# Fitting a nanobody to an MPN domain-containing protein

This site on an MPN domain-containing protein mixes greasy and aromatic side chains with charges of both signs. A binder must cover the nonpolar patches without stranding a charged group away from both water and a partner. Nothing here is measured: structures and binding outcomes alike are computed.

Target: MLHVVQRKDTLDKIGYEELVDIDGIGETKACQILASFELARRYFGKKDVKITFPSDVLPFVRDISDKRQEHFVCLALNGANEVIGNRVVTVGLLNSNQVHPREVFSDAIVDRAASIILVHNHPSGDTEPSQEDIAITKRLVQAGELLGIKIHDHVIMSKNGYTSMKERGVI

Starting nanobody: EVQLVESGGGLVQAGESLRLSCAASGSTSGIEVMGWYRQPPGKQREGVAAILDNGIATYAESVKGRFAISKANAKNTVYLQMNSLRPEDTAVYYCKVLKGLDEYWGQGTQVTVSS

Backbone model:
């Protein structure tokens, strides 16, 4: 339990099945641990940062910064700019040249997002948008306008930093 | 490895001004963004103003025209000039710096605006 709890980045992602797979943890202990995480998340999670600036997305997507393939992520926001969904849309499919609006928006619609923010990493460490990144972004913005789901930004990140397409005038 | 110390908070009346400062020390090379956030009572922490290494500043809509962020290049210090303060500006104000992907936060300074 202490080993699992000490991993700050796994606190929100620990599920019942993961807990009962740990030797010495049965159903009753797993439920007690989950209730403790939920109480802690409710008490301290309300101190999470709302999305105001592009860099505010980084804590939600830090795990993709050092991935060896491109991961394309959609963050769903409610009307108060709080993150309500965090889903990897594609891995490695950027080599096929397309991130399809149906793939991006399907989960945002299920989550009842008021708006979304797109994020993907560049394994190279360079955060400069490619022509393909720009084209995909413009296509998705147009689709979002049709669906009534605003795209606030598309952030490209690496372990070295980030670039915001909104700051670059692409959006 | 980056330490941040905020100062300048306090109790003021509506319409008055305060100036917050935040000094960064430690491994400060590579800081790309410095900014101010606030946590109003019972609410989530929200961005107030941020300044990039190239000097470009951005602001939350609620403070545009009233607050100004600036920095002292040689001191790794960021300032927030808060004018025309309102009771709604009451919050703990936090300094943040971004070095690469690493966020460093200060301990916060209380600003209380009474009517």
């Amino acid at each position: 339990m202490l080993h699992v709890v000490q991993r700050k980045d796994t606190l929100d992602k620990i599920g019942y099945e993961e807990l009962v797979d740990i030797d010495g943890i049965g159903e009753t202990k797993a439920c007690q641990i989950l209730a403790s995480f939920e109480l802690a998340r409710r008490y301290f999670g309300k101190k999470d940062v709302k999305i105001t600036f592009p860099s505010d997305v980084l804590p939600f997507v830090r795990d993709i910064s050092d991935k060896r393939q491109e991961h394309f992520v959609c963050l769903a926001l409610n009307g108060a700019n709080e993150v309500i969904g965090n889903r990897v849309v594609t891995v490695g499919l950027l080599n096929s040249n397309q991130v399809h609006p149906r793939e991006v928006f399907s989960d945002a619609i299920v989550d009842r997002a008021a708006s979304i923010i797109l994020v993907h990493n560049h394994p190279s460490g360079d955060t400069e948008p490619s022509q393909e990144d720009i084209a995909i972004t413009k296509r998705l913005v147009q689709a979002g306008e049709l669906l009534g789901i605003k795209i606030h930004d598309h952030v490209i990140m690496s372990k070295n930093g980030y670039t915001s397409m909104k700051e670059r005038g692409v959006i | 490895e980056v330490q941040l110390v905020e100062s300048g908070g306090g109790l003021v009346q509506a319409g008055e001004s305060l100036r917050l400062s935040c000094a960064a020390s430690g491994s400060t090379s590579g800081i790309e963004v410095m900014g101010w956030y606030r946590q109003p009572p019972g609410k989530q922490r929200e961005g107030v103003a941020a300044i990039l290494d190239n000097g470009i500043a951005t602001y939350a809509e609620s403070v545009k025209g009233r607050f100004a962020i600036s920095k002292a290049n040689a001191k790794n210090t960021v300032y927030l000039q808060m004018n025309s303060l309102r009771p709604e500006d009451t919050a703990v104000y936090y300094c943040k710096v971004l070095k690469g992907l690493d966020e460093y936060w200060g301990q916060g300074t209380q600003v209380t605006v009474s009517s």

Numbering is sequential along each chain, with no antibody scheme. The nanobody initially lays its framework against target Val49 to Asp56, while its third binding loop, CDR3, reaches Leu58, Arg62 and the region around Gly161. Each mutant is compared with its parent, the best design so far.

## 1. Alanine 50 to tyrosine

Changing alanine 50 to tyrosine, in CDR2, moves predicted binding upward. Alanine touches only target Phe53. Tyrosine keeps that contact, extends to Pro54 and Glu167, and hydrogen-bonds to the glutamate. A ring tipped with a hydroxyl plausibly suits this nonpolar patch with an acidic edge. Some contacts lapse elsewhere, including the salt bridge from binder Asp102 to target Arg62. This mutant becomes the parent.

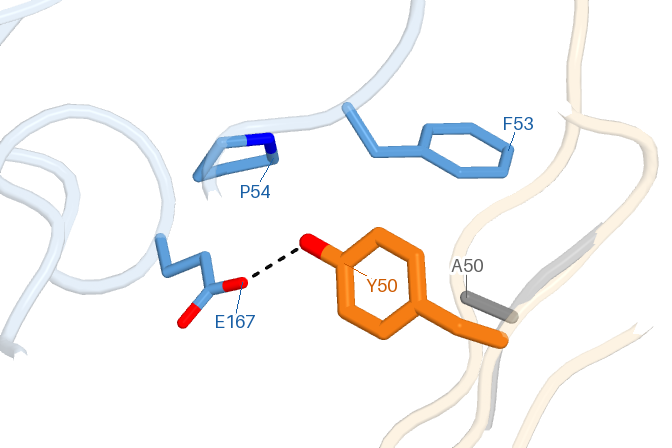
Alanine 50 to tyrosine beside target Phe53, Pro54 and Glu167, with the old side chain gray, the new one orange and target residues blue. Here and below, any dashes link polar atoms that lie close in one sampled model; the description keeps to bonds found in a majority of the models.

## 2. Leucine 101 to isoleucine

With leucine 101 changed to isoleucine, in CDR3, modelled binding surpasses the parent's. Both isomers rest against target Leu58, Lys159 and Gly161 and make a backbone hydrogen bond to Arg62, but isoleucine loses touch with Met157. The contacts do not explain the gain, though branching nearer the backbone might steady the loop. Ile101 is carried forward.

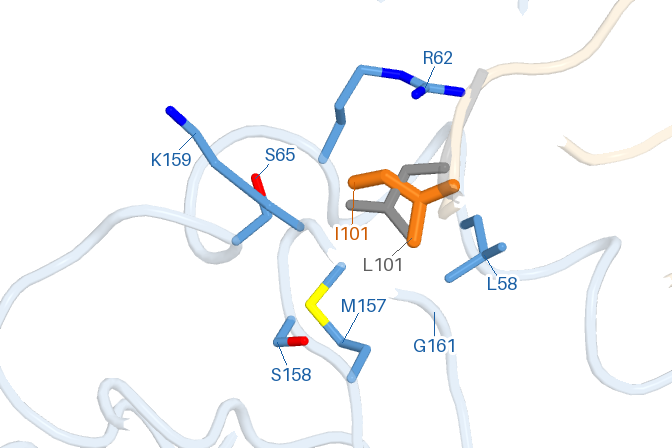
Leucine 101 to isoleucine among target Leu58, Arg62, Met157, Lys159 and Gly161.

## 3. Serine 29 to aspartate

After serine 29 becomes aspartate, the target is expected to be bound about as well as by the parent. Neither side chain at this CDR1 position makes lasting contact with the target, so the added charge presumably faces water. The parent stays.

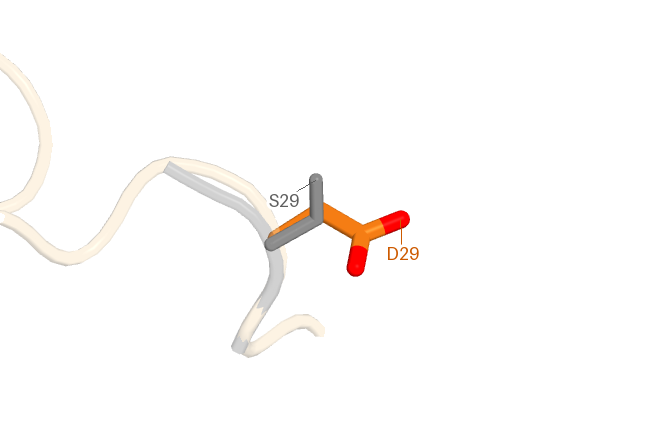
Serine 29 to aspartate, with no target residue near enough to draw.

## 4. Lysine 96 to tyrosine

Changing lysine 96 to tyrosine, in CDR3, sends predicted binding downward. Lysine hydrogen-bonds to target Ser55 and forms a salt bridge with Asp56. Tyrosine preserves only the hydrogen bond, and binder Glu103 now lies near the like-charged Asp56. Losing the positive partner for that acid is the likely cost. Lys96 stays.

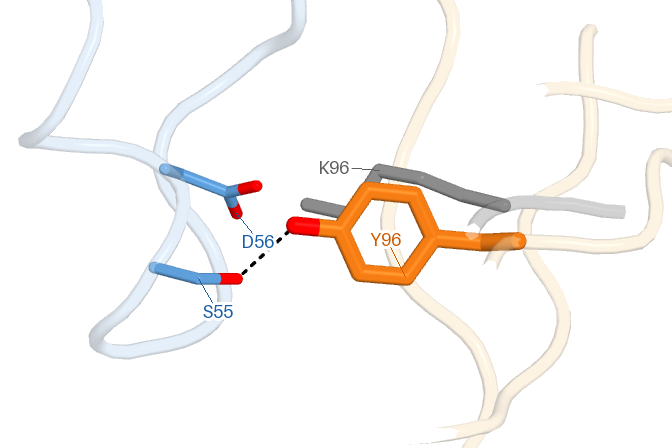
Lysine 96 to tyrosine beside target Ser55 and Asp56.

## 5. Glutamate 32 to aspartate

With glutamate 32 changed to aspartate, in CDR1, computed binding resembles the parent's. Both acids merely graze target Asn160, so shortening the side chain apparently costs and gains little. The parent is unchanged.

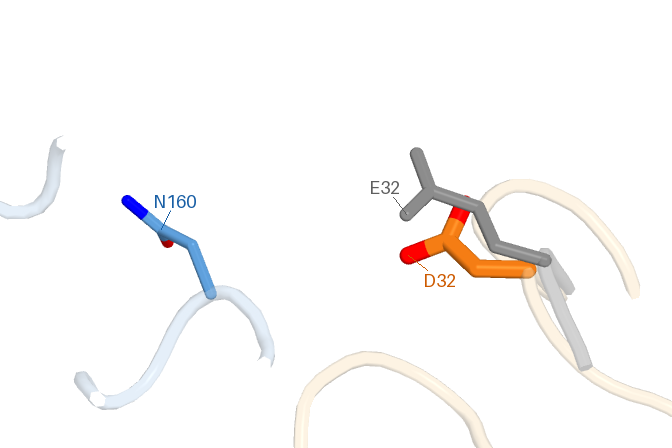
Glutamate 32 to aspartate near target Asn160.

## 6. Aspartate 102 to glutamate

After aspartate 102 becomes glutamate, in CDR3, the target should be bound much as before, according to the prediction. Aspartate can form a salt bridge with target Arg62, whereas glutamate finds no consistent partner. That bridge comes and goes between models and probably contributes little. Asp102 remains.

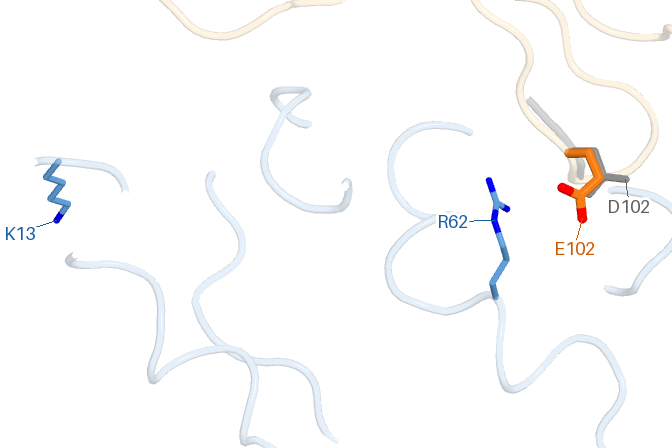
Aspartate 102 to glutamate, with target Lys13 and Arg62.

## 7. Substitutions at 32, 52 and 58

Changing glutamate 32 to aspartate, leucine 52 to arginine and threonine 58 to tyrosine together raises predicted binding. In CDR2, Leu52 only skims target Tyr162 and Glu167. Arginine lies against Tyr162, hydrogen-bonds to its backbone and forms a salt bridge with Glu167. Nearby, Tyr58 trades threonine's faint touch on target Phe53 for contact with Glu167.

Asp32 still just brushes target Asn160 and was neutral alone. That points toward the CDR2 pair, although neither can be credited individually. All three substitutions enter the parent.

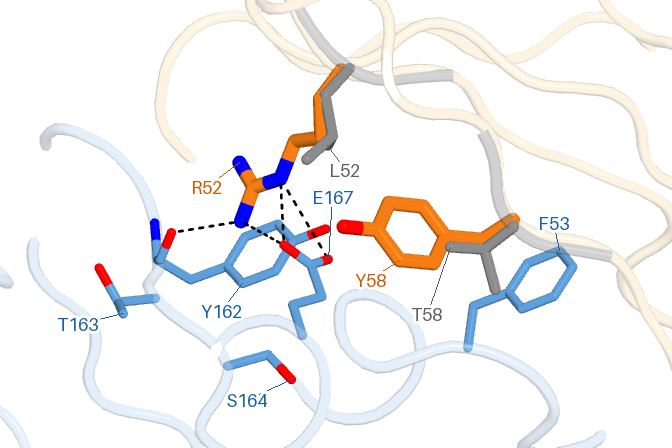
Leucine 52 to arginine and threonine 58 to tyrosine, with target Phe53, Tyr162 and Glu167.

## 8. Glycine 100 to aspartate

With glycine 100 changed to aspartate, in CDR3, modelled binding is about level with the parent's. Glycine hovers at the edge of target Lys159, Asn160 and Gly161. Aspartate settles against Asn160 but forms no salt bridge with the lysine. Binder Glu103 again approaches target Asp56, here without an evident penalty. Gly100 stays.

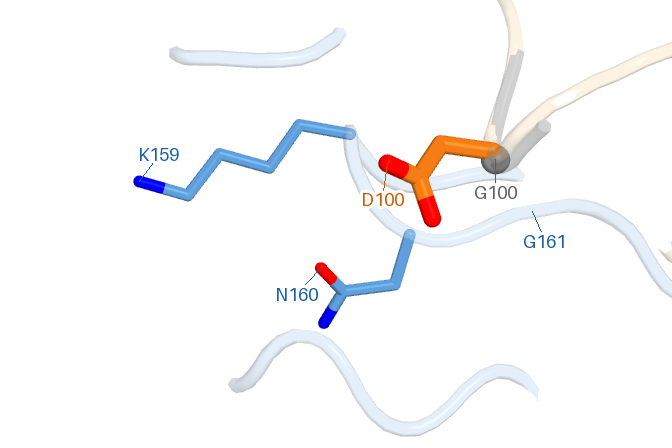
Glycine 100 to aspartate beside target Lys159, Asn160 and Gly161.

## 9. Tyrosine 50 to glutamate

After tyrosine 50 becomes glutamate, the target is predicted to be bound less well than by the parent. Glutamate still touches target Phe53 and gains a hydrogen bond to Ser55, but gives up Pro54 and Glu167. The framework shifts too: binder Arg45 loses its contact with target Val49 and its backbone hydrogen bond with Lys50. An acid probably covers this patch poorly and may be unwelcome near Glu167. Tyr50 is retained.

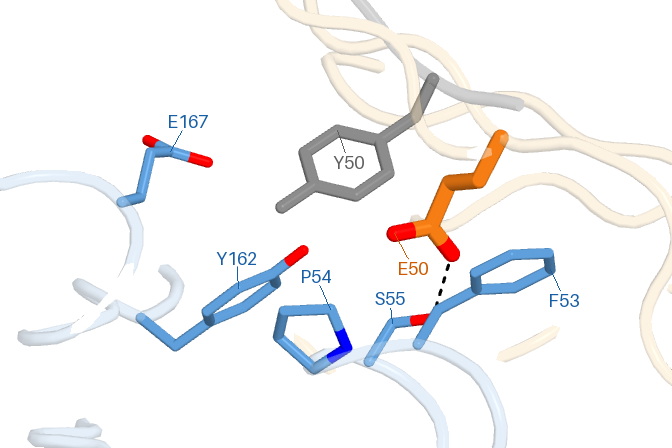
Tyrosine 50 to glutamate among target Phe53, Pro54, Ser55 and Glu167.

## 10. Substitutions at 52, 98 and 101

Changing arginine 52 to histidine, leucine 98 to aspartate and isoleucine 101 back to leucine lowers predicted binding. His52 hydrogen-bonds to target Glu167 but lacks the salt bridge and the hold on Tyr162. In CDR3, Asp98 replaces leucine's nonpolar contact with Tyr162 by hydrogen bonds to that residue and Ser55. Leu101 regains target Met157, while binder Val33 loses Tyr162.

Thinner coverage of Tyr162 may matter, but leucine was already the less favored isomer at 101, and the effects cannot be separated. None of the three is kept.

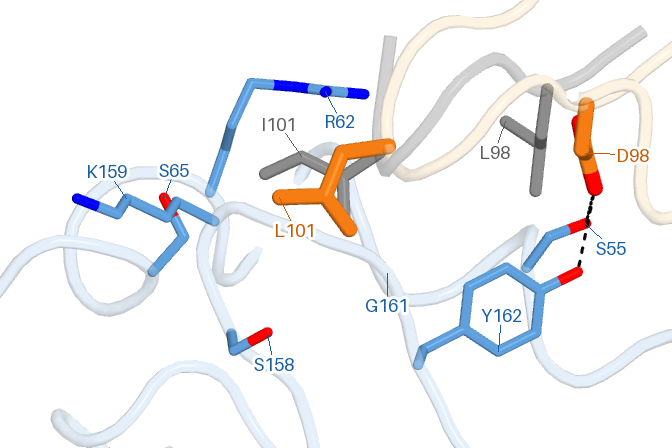
Isoleucine 101 to leucine and leucine 98 to aspartate, with target Ser55, Arg62, Lys159, Gly161 and Tyr162.

## 11. Glycine 100 to lysine

With glycine 100 changed to lysine, computed binding roughly matches the parent's. Like aspartate, lysine turns glycine's glancing approach into contact with target Asn160. Opposite charges giving the same result suggests that charge matters little here. The parent stands.

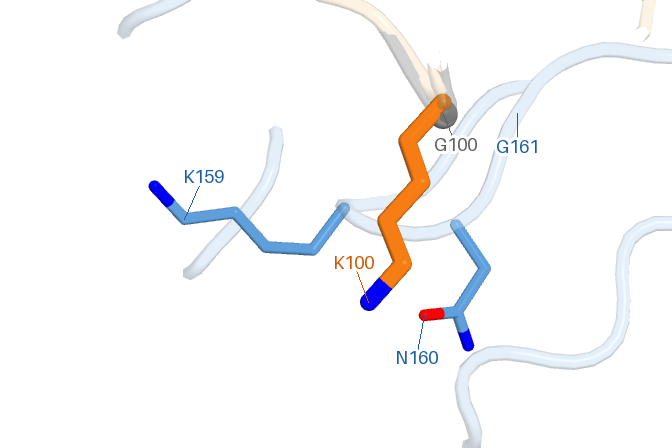
Glycine 100 to lysine near target Lys159, Asn160 and Gly161.

## 12. Glycine 100 to glutamine

After glycine 100 becomes glutamine, the target is expected to be held about as well as before. The neutral amide also leans on target Asn160. This looks like a tolerant rim position, where an extra contact need not add affinity. Gly100 remains.

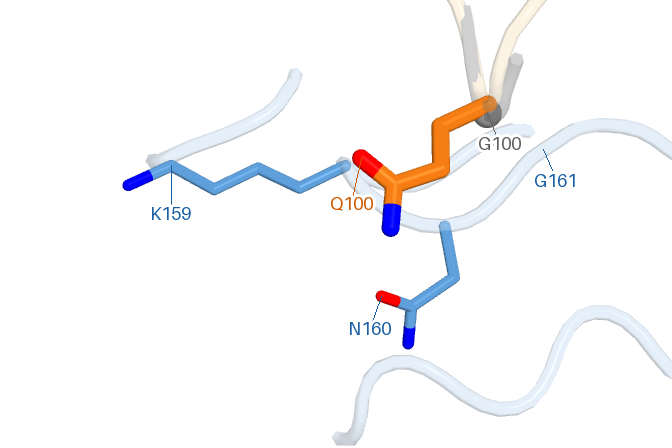
Glycine 100 to glutamine alongside target Lys159, Asn160 and Gly161.

## 13. Tyrosine 58 to histidine

Changing tyrosine 58 to histidine leaves predicted binding essentially unmoved. Either ring rests against target Glu167, so tyrosine's greater size and hydroxyl seem dispensable. Whether a ring is needed at all is unresolved. The parent keeps Tyr58.

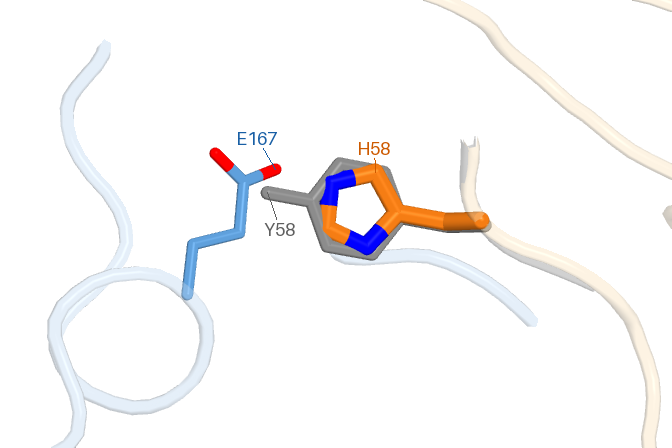
Tyrosine 58 to histidine against target Glu167.

## 14. Substitutions at 50, 52 and 101

With tyrosine 50 changed to phenylalanine, arginine 52 to glutamine and isoleucine 101 to valine, modelled binding falls far behind the parent's. Phe50 still covers target Phe53 and Pro54 but, lacking the hydroxyl, loses Glu167. Gln52 hydrogen-bonds to Glu167, yet cannot form a salt bridge and no longer reaches Tyr162, which binder Val33 also leaves. The smaller Val101 keeps isoleucine's contacts.

A loosened grip on Glu167 and Tyr162 is a plausible cause, though no single substitution can be blamed. The parent is retained.

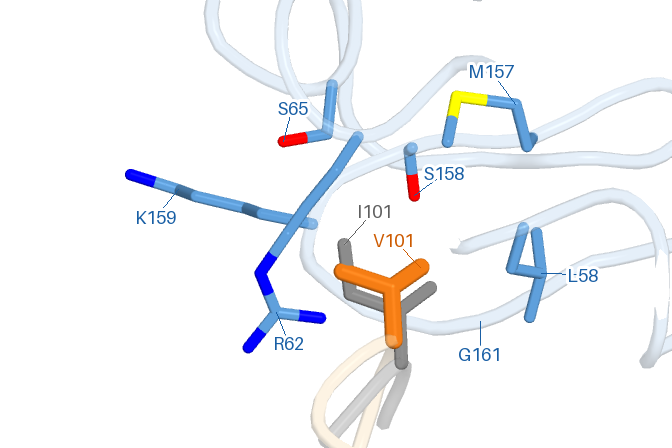
Isoleucine 101 to valine among target Leu58, Arg62, Lys159 and Gly161.

## 15. Leucine 98 to histidine

After leucine 98 becomes histidine, the target is predicted to be bound about as well as by the parent. The side chain's contact moves from target Tyr162 to Ser55, and binder Ile101 gains a backbone hydrogen bond with target Lys159. These changes may offset each other, or leucine's contact may simply be minor. Leu98 stays.

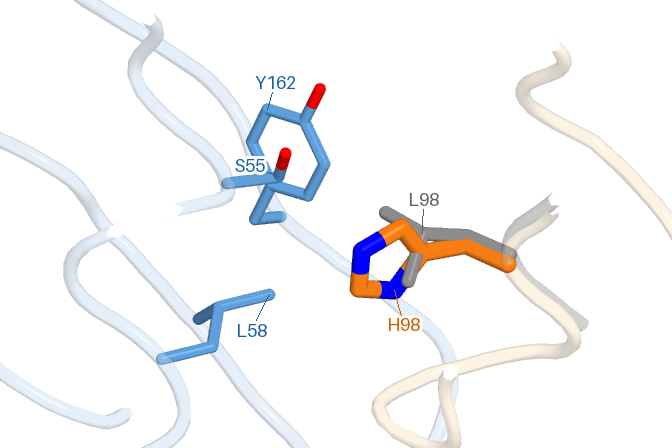
Leucine 98 to histidine, with target Ser55, Leu58 and Tyr162.

## What this target wants from a binder

The best design is mutant 7, which carries Asp32, Tyr50, Arg52, Tyr58 and Ile101. It is predicted to bind far better than the starting nanobody, with a confidently modelled interface.

Final nanobody: EVQLVESGGGLVQAGESLRLSCAASGSTSGIDVMGWYRQPPGKQREGVAYIRDNGIAYYAESVKGRFAISKANAKNTVYLQMNSLRPEDTAVYYCKVLKGIDEYWGQGTQVTVSS

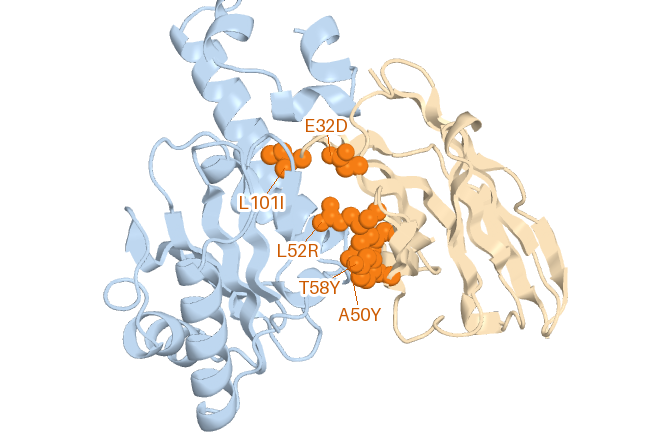
The whole final complex, with the target pale blue, the binder pale orange and side chains that differ from the start as orange spheres.

The predictions favor tyrosine at binder position 50, covering target Phe53 and Pro54 while hydrogen-bonding to Glu167. They favor lysine at 96, paired with target Asp56, and isoleucine over leucine at 101, against target Leu58, Lys159 and Gly161. Arginine at 52, spanning target Tyr162 and Glu167, also appears favored, though it is only ever changed alongside other residues. Framework residues Tyr37, Gln44 to Gly47 and Trp105 support the interface along target Val49 to Asp56, but their importance is untested.

Binder positions 29, 32, 100 and 102 tolerate the substitutions tried, and 58 and 98 accept histidine. The predictions argue against an acid at 50, against trading the charge at 96 for a ring, and against combinations that weaken the hold on target Tyr162 and Glu167 together.